# Substitutions in a nanobody designed against RNA polymerase subunit K

The target was DNA-directed RNA polymerase subunit K from Candidatus Bathyarchaeota archaeon.

Target sequence: MALKKRISDNHVVIGPPHLTRYEYETLVAIRAIQIAYGAPAFLSKDELKMIDSSNPIQIAKMEISKKKVPLTICRYLPTGEYQLIPLAWLEVLDE

Starting nanobody sequence: QVQLVESGGGSVQAGGSLRLSCAASGNISRIYRMGWFRQGPGKEREGVASIILNIGLTYYTDSVKGRFTISQDNAKNTIYLQMNSLKPEDTAMYFCAGFEIADPDDPSSDDDGYWGRGTQVTVSS

Backbone model:
């Protein structure tokens, strides 16, 4: 039984050192839904003055750029190995 | 230890243009977003425009959309605010601000931001 082969390194081992397009769009979608249903934004009062604060998608994108989202990236290898990667380890790049 | 220095303010007639600059120096590697605030006489400080530095995503408050453009010079750690079709209502002290990515060990440290001393923009009718 090949349960959970977690990689516990202190750096990105699976995949590139940046947030992939799929990962980025998935994080935006999940966070935007949470914010739309009343979750608090993890942005300061001054940061919120420089954003359309009625737009959950824009709030989510800002949280990701700040690297302050309550979500963790999980990446798998075909072998069943996986890594939990904090957003702080990943670059956020333009498309 | 981030320093922000604004320049480009001054006096101009309504309908004119100005370009503000904000040069960042010091330990700027953690700055994810820069932008402009303004404070008019007897008014609260308001956000004007911002840019997320690594992805180029911009924001503008409604009253300046179509008239102001924020941009960055990748080589000089500088942002610009091109202000066109200026109105007397745009008269204010303009402040450059910079905000750091989160520090998971100090969650309150990212609330304050870094601020320049401001540059005065005066638009006469």
């Amino acid at each position: 039984m090949a349960l959970k082969k977690r990689i516990s390194d202190n750096h990105v081992v699976i995949g590139p050192p940046h947030l992939t397009r799929y990962e980025y769009e998935t994080l935006v979608a999940i966070r935007a839904i949470q914010i739309a249903y009343g979750a608090p934004a993890f942005l300061s009062k001054d940061e919120l003055k420089m954003i359309d604060s009625s737009n959950p998608i824009q709030i989510a994108k800002m949280e990701i750029s700040k690297k302050k989202v309550p979500l963790t990236i999980c990446r798998y290898l075909p072998t069943g190995e996986y890594q939990l990667i904090p957003l702080a380890w990943l670059e956020v790049l333009d498309e | 230890q981030v320093q922000l220095v604004e320049s480009g303010g001054g006096s101009v007639q309504a309908g004119g243009s100005l370009r503000l600059s904000c040069a960042a120096s010091g330990n700027i590697s953690r700055i994810y977003r820069m932008g402009w605030f303004r404070q008019g006489p007897g008014k609260e400080r308001e956000g004007v425009a911002s840019i997320i530095l690594n992805i180029g995503l911009t924001y503008y408050t409604d009253s300046v959309k179509g008239r102001f453009t924020i941009s960055q010079d990748n080589a000089k750690n500088t942002i610009y605010l091109q202000m066109n079709s200026l109105k007397p209502e745009d008269t204010a002290m303009y402040f450059c601000a910079g905000f750091e990515i989160a520090d998971p060990d100090d969650p309150s440290s990212d609330d304050d931001g870094y601020w320049g001393r401001g540059t005065q923009v005066t638009v006469s009718s």

Every structure and binding outcome described here was predicted by computation, and none was measured.

## R33A + I55V

Under R33A + I55V, predicted binding to the target was greatly improved. In the binder's CDR1, Arg33 had hydrogen-bonded to the backbone of target Glu47 and Met50 and packed against Met50 and Met62, whereas alanine only grazed the methionines. In CDR2, Ile55 had rested on target Val92, Leu93 and Asp94, while valine brushed Ser65, Val92 and Asp94.

Elsewhere, binder Ile101 gained contact with target Lys67 and binder Asp110 a backbone hydrogen bond to target Lys66, although CDR2 lost some contacts. Removing a bulky, charged group from beside the methionines may have helped, but neither substitution was tested alone. This design became the incumbent.

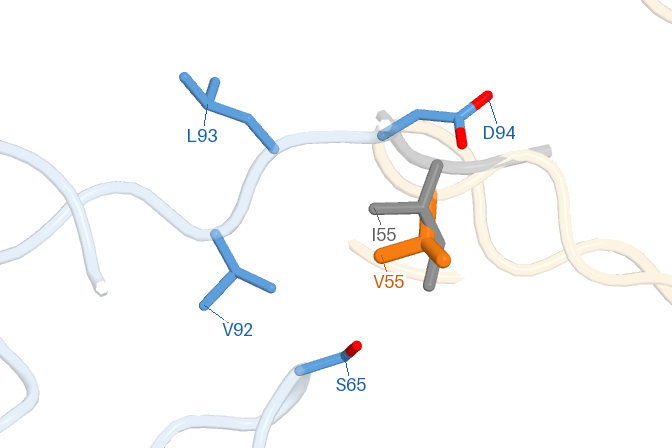
I55V beside target Ser65, Val92, Leu93 and Asp94, with the old side chain gray, the new one orange and the target's residues blue. Only one of the repeated predictions is pictured each time, with dashes for its possible hydrogen bonds; the text goes by what most predictions agree on, which may be fewer bonds.

## F99L + P107E

For the F99L + P107E variant, modelled binding deteriorated sharply. Phe99 in CDR3 had lain against target Asp46, Glu47 and Met50, while binder Pro107 only skimmed target Lys68. The variant could not be placed reliably, so its contacts were unknown. Leucine may have covered this patch less well than a broad aromatic ring, though losing proline could also have loosened the loop.

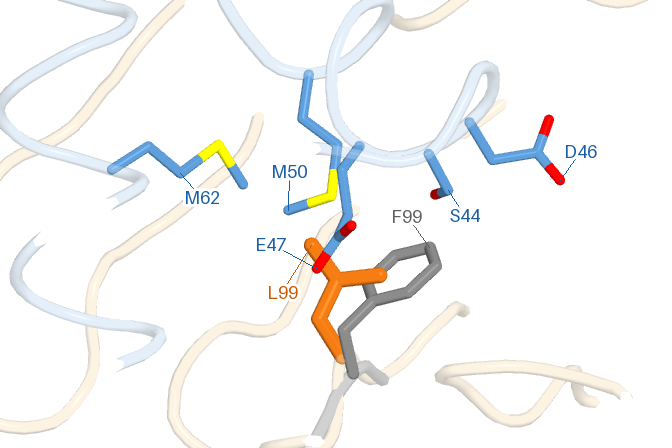
F99L overlaid on the earlier pose, near target Asp46, Glu47 and Met50.

## T58K + S109V

The T58K + S109V variant's predicted affinity stayed about level with the incumbent's. Neither binder position, 58 in CDR2 or 109 in CDR3, touched the target consistently before or after, which probably explained why an added charge and a branched side chain were tolerated. The incumbent was retained.

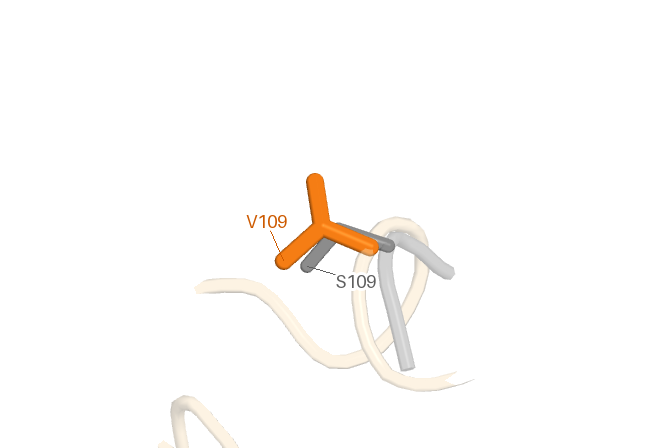
S109V, with no target residue close enough to be drawn.

## P107R + D111N

Under P107R + D111N, computed affinity for the target held steady. In CDR3, Arg107 grazed target Lys68 as proline had. Binder Asp111 had scarcely reached target Ser44, whereas asparagine made a backbone hydrogen bond to it and also packed against and hydrogen-bonded to target Glu47, a natural partner for a neutral amide.

Nearby loop residues gained contacts, but binder Asp110 lost its hydrogen bond to target Lys66 and its salt bridge to Lys68. Gains and losses apparently cancelled, and the pair was not kept.

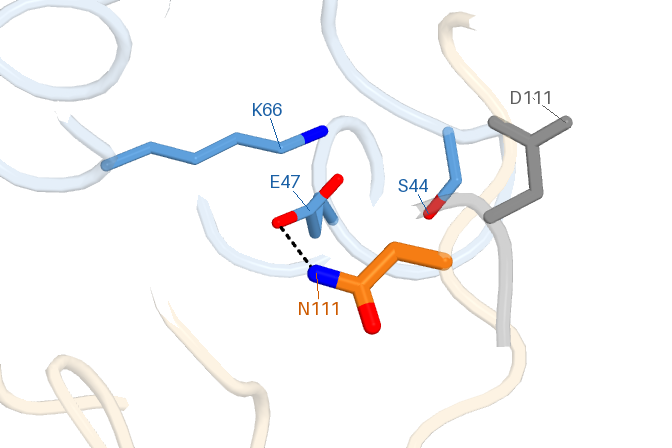
D111N with target Ser44, Glu47 and Lys66.

## A33N + D110T

With A33N + D110T, the modelled interaction was severely undermined. Binder Asp110 had packed against and hydrogen-bonded to target Lys66 and paired its charge with Lys68; threonine made no lasting contact. Binder Asn33 lightly touched target Met50 and Met62, as alanine had, and also Lys66. Either the lost negative charge or a polar amide beside the methionines could have been responsible.

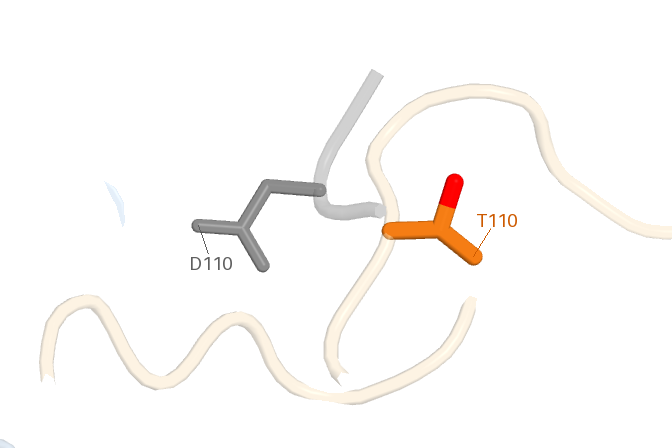
D110T, with the old binder overlaid on the new pose and no target residue near enough to be drawn.

## S50R + Y59N

Predicted binding under S50R + Y59N was greatly impaired. In CDR2, Ser50 had hydrogen-bonded to the backbone of target Met50. Arginine still packed on that residue but gave up the bond, reaching to target Gln58 and Met62. Binder Tyr59 had covered target Met50, Ile51 and Asp52, whereas asparagine offered only a hydrogen bond to the Asp52 backbone.

Framework Arg45 also lost its salt bridge to target Asp46. The new polar contacts seemingly could not replace the close fit around the methionine.

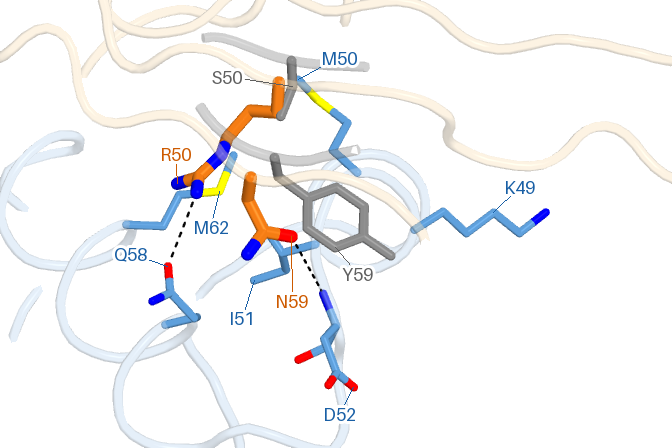
Y59N and S50R with target Met50, Ile51, Asp52, Gln58 and Met62.

## L57R + D111Q

For the L57R + D111Q variant, binding was predicted to deteriorate steeply, and no dependable complex emerged. Leu57 in CDR2 had leaned on target Lys61, while binder Asp111 had only brushed target Ser44. Arginine would have brought a positive charge next to the lysine, a plausible penalty, although its effect could not be separated from that of the glutamine.

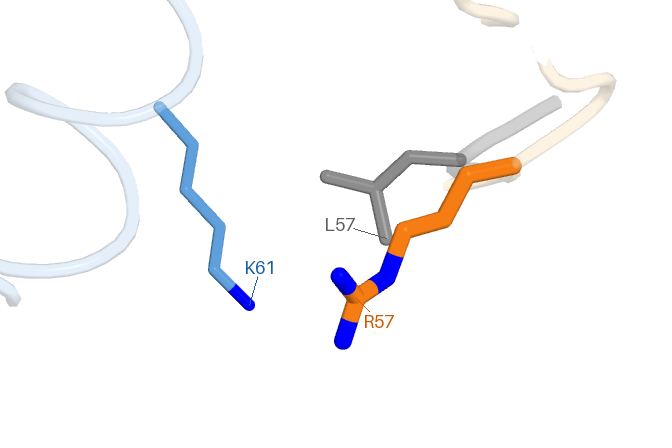
L57R overlaid on the earlier pose, beside target Lys61.

## F99N + D110E

The F99N + D110E variant's expected affinity sank far below the incumbent's. Binder Phe99 had packed against target Asp46, Glu47 and Met50, and binder Asp110 had engaged target Lys66 and Lys68. The new arrangement was too uncertain to read. Asparagine lacked the ring's nonpolar surface, and glutamate held the same charge farther out, so either could have disturbed the fit of CDR3.

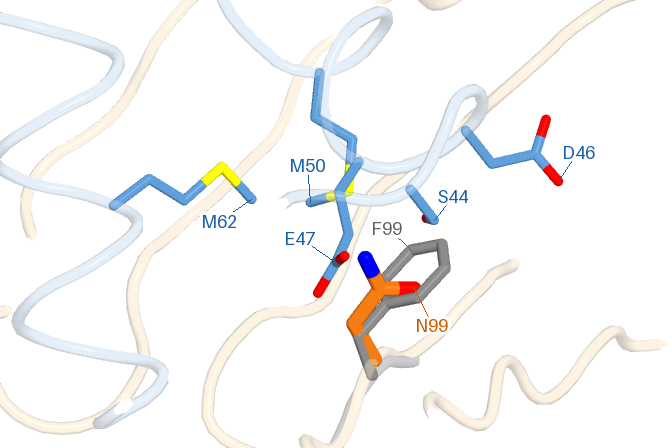
F99N overlaid on the earlier pose, near target Asp46, Glu47 and Met50.

## Y32L + G35I

Under Y32L + G35I, predicted affinity went down sharply, and the binder had no well-defined position. Tyr32 in CDR1 had hydrogen-bonded to target Glu47 while packing on Met62, Ser65 and Lys66. Leucine had neither the hydroxyl nor the ring for this double role. Binder Gly35 had lain just within reach of target Met50, where isoleucine may have been too large.

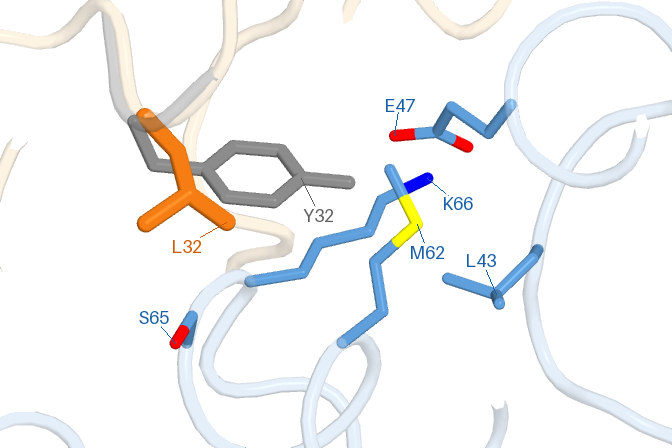
Y32L overlaid on the earlier pose, with target Glu47, Met62, Ser65 and Lys66.

## Y32W + S50Y

Due to Y32W + S50Y, the computed interaction was badly undermined, leaving no trustworthy picture of the contacts. Tryptophan kept binder position 32 aromatic but probably could not reproduce tyrosine's hydrogen bond to target Glu47. At binder position 50, a large ring replaced the serine that had fitted against target Met50. Crowding was plausible at either site.

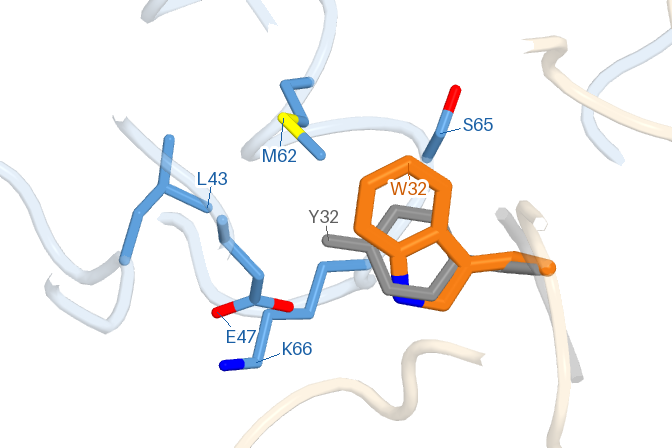
Y32W overlaid on the earlier pose, with target Glu47, Met62, Ser65 and Lys66.

## S50R + D111G

Modelled binding under S50R + D111G was heavily impaired, and the variant's placement was uncertain. Binder Ser50 had bonded to the backbone of target Met50, whereas binder Asp111 had hardly touched target Ser44. The recurrence of a large loss with a bulky residue at position 50 suggested limited room there, though glycine might also have made CDR3 more flexible.

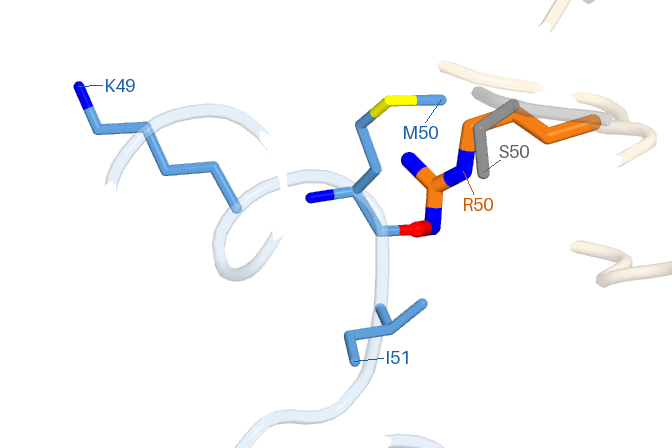
S50R with target Lys49, Met50 and Ile51.

## I52Y + L57V

For the I52Y + L57V variant, predicted binding persisted essentially unchanged. In CDR2, Tyr52 packed on target Met62 as isoleucine had, while the shorter Val57 lost leucine's contact with target Lys61. Binder Asn54 regained a hydrogen bond to the backbone of target Val92, and binder Ile101 left target Lys67. Position 52 appeared to have room for a ring, and the packing at 57 seemed dispensable in this setting. The incumbent stayed.

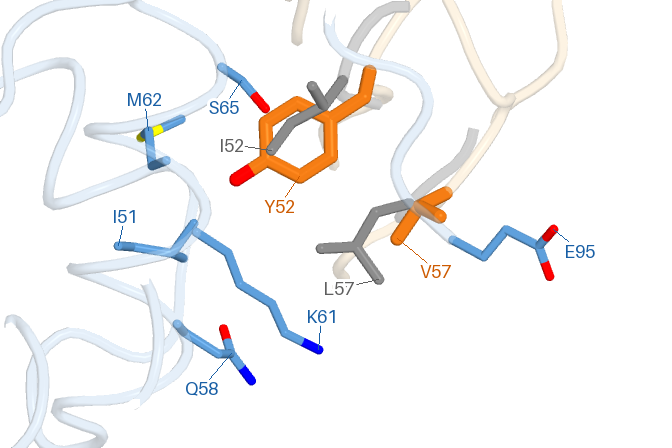
I52Y and L57V with target Ile51, Gln58, Lys61 and Met62.

## L53K + S109V

The L53K + S109V variant's predicted affinity rose above the incumbent's. Leu53 in CDR2 had made no consistent contact, whereas Lys53 formed a backbone hydrogen bond to target Ser65. Its neighbor Asn54 gained packing and a hydrogen bond with target Val92, and binder Ala33 settled against target Met50, although binder Ile101 lost contact with target Lys67.

Binder Val109 still did not engage the target, and S109V had brought no gain alongside T58K, making L53K the likelier cause. Since the new bond used the backbone, lysine may have acted by adjusting how the loop sat. This design became the incumbent, with both substitutions carried forward.

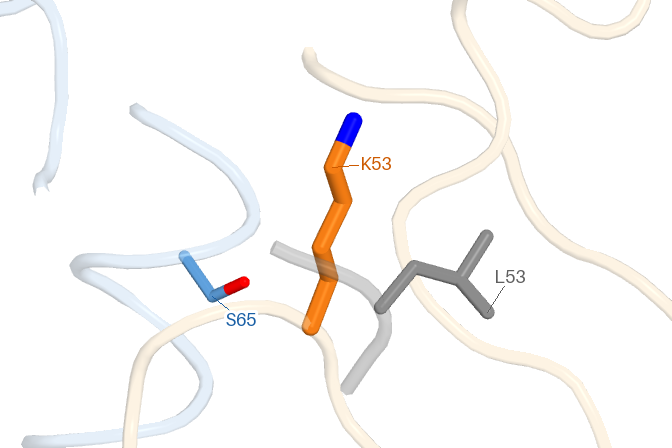
L53K beside target Ser65.

## G35S + V55P

Under G35S + V55P, computed affinity went down steeply, and no reliable binding geometry was found. In the incumbent, Val55 had packed against target Tyr24, Lys61 and Ser65, and binder Gly35 had grazed target Met50. Proline, which constrains the backbone and lacks an amide hydrogen, may have distorted CDR2. Alternatively, even serine may have been too large for position 35.

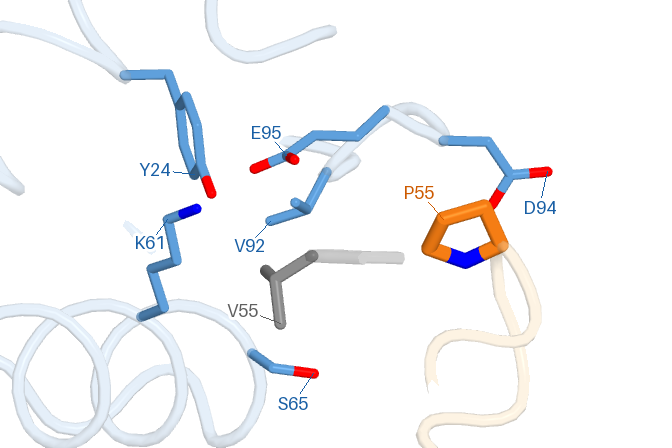
V55P overlaid on the earlier pose, near target Tyr24, Lys61 and Ser65.

## I52L + Y59T

Due to I52L + Y59T, the predicted interaction was undermined. Binder Leu52 kept isoleucine's contact with target Met62 but exchanged Ile51 for Lys61. Binder Thr59 touched target Ile51 and hydrogen-bonded to the Met50 backbone, without tyrosine's packing on Met50 and Asp52.

Binder Ala33 also lost its packing on target Met50, and binder Lys53 its bond to target Ser65. Thinner coverage of the methionine may have outweighed the new hydrogen bonds, including one between binder Asn54 and target Asp94.

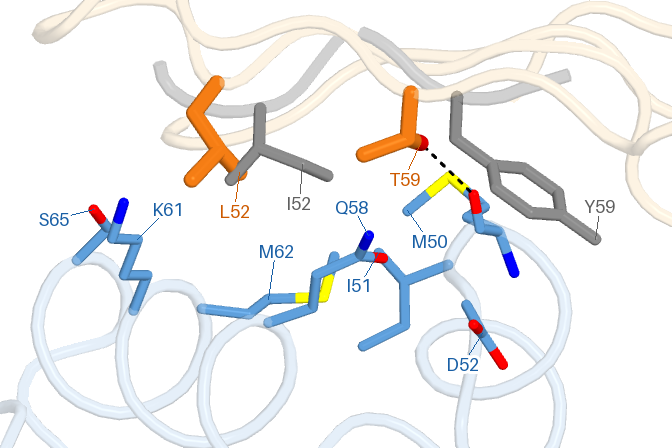
Y59T and I52L with target Met50, Ile51, Asp52, Lys61 and Met62.

## G56S + L57R

Binding under G56S + L57R was predicted to be severely impaired, and the new contacts could not be established. Binder Gly56 had skimmed target Glu95, and binder Leu57 had rested on target Gln58 and Lys61. A second large loss involving Arg57, where valine had been tolerated, was consistent with repulsion from the lysine or excess length. A contribution from serine remained possible.

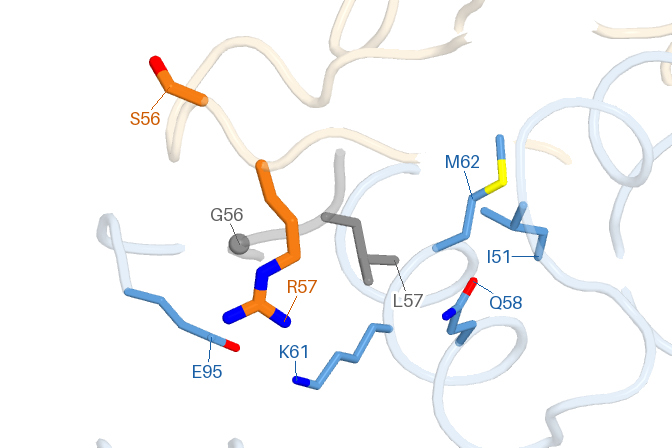
L57R and G56S overlaid on the earlier pose, near target Gln58, Lys61 and Glu95.

## G56I + Y59K

For the G56I + Y59K variant, modelled binding remained much the same. Binder Ile56 turned glycine's glancing contact with target Glu95 into packing and a backbone hydrogen bond. Binder Lys59 lost target Asp52 but still lay against Met50 and Ile51, suggesting that its long carbon chain could partly replace the ring. Meanwhile, binder Asp110 lost its bonds to target Lys66 and Lys68. The pair was not adopted.

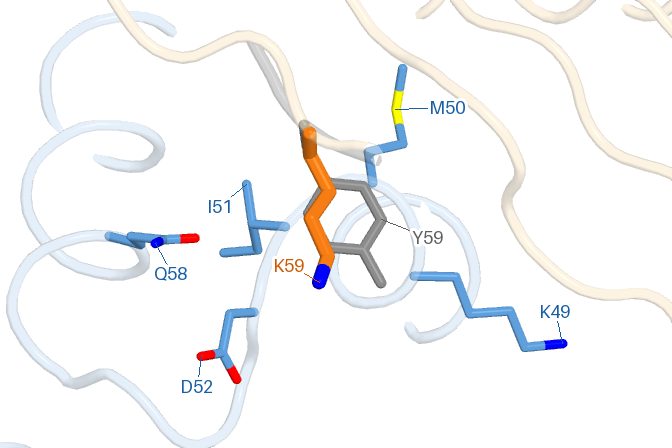
Y59K with target Met50, Ile51 and Asp52.

## Y32N + L57N

The Y32N + L57N variant's expected affinity sank far below the incumbent's, with no credible model of the complex. Binder Tyr32 had spanned target Glu47, Met62, Ser65 and Lys66, and binder Leu57 had packed on target Gln58 and Lys61. Short, polar asparagines probably supplied neither the reach nor the nonpolar surface of the residues they replaced.

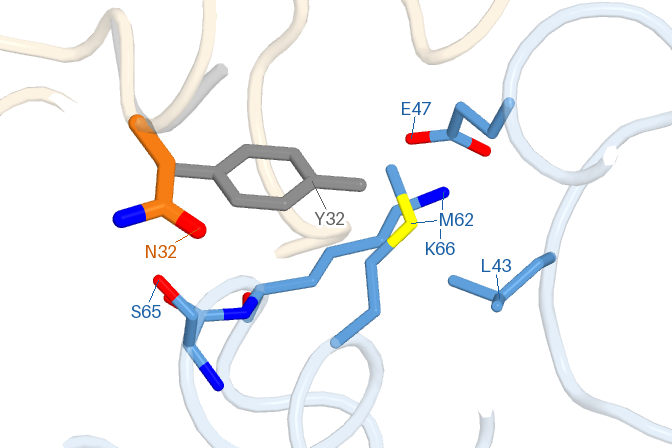
Y32N overlaid on the earlier pose, with target Glu47, Met62, Ser65 and Lys66.

## R33A + L53K + I55V + S109V

The best design carried R33A + L53K + I55V + S109V. It was predicted to bind far better than the starting nanobody, and its interface was modelled with confidence.

Final sequence: QVQLVESGGGSVQAGGSLRLSCAASGNISRIYAMGWFRQGPGKEREGVASIIKNVGLTYYTDSVKGRFTISQDNAKNTIYLQMNSLKPEDTAMYFCAGFEIADPDDPSVDDDGYWGRGTQVTVSS

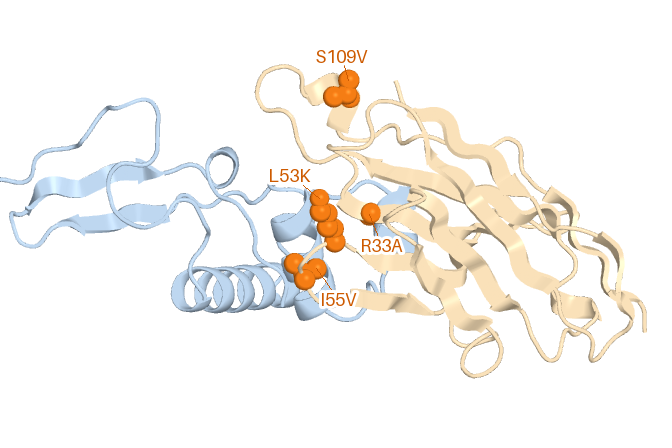
The whole final complex, with the target pale blue, the binder pale orange and side chains that differ from the start as orange spheres.

## What the predictions favored

The predictions favored a close, largely nonpolar fit around target Met50 and Met62. The binder supplied aromatic rings at Tyr32, Phe37, Tyr59 and Phe99, a hydrophobic residue at 52, and small residues at Ala33, Gly35 and Ser50. Around this center, binder Tyr32 hydrogen-bonded to target Glu47, binder Arg45 paired with target Asp46, and binder Lys53 and Asn54 held target Ser65 and the Val92 to Glu95 tail. Binder Asp110 complemented target Lys66 and Lys68, although some designs lost those bonds without a net cost.

Because substitutions came in pairs, preferences at single positions remained inferences. Binder position 59 seemed to need enough length to cover target Met50 and Ile51, while 55 and 57 suited modest aliphatic side chains. Positions 58 and 109 appeared permissive. The predictions argued against replacing binder Tyr32 or Phe99, enlarging positions 33, 35 or 50, or placing proline at 55, arginine at 57 or a short polar residue at 59.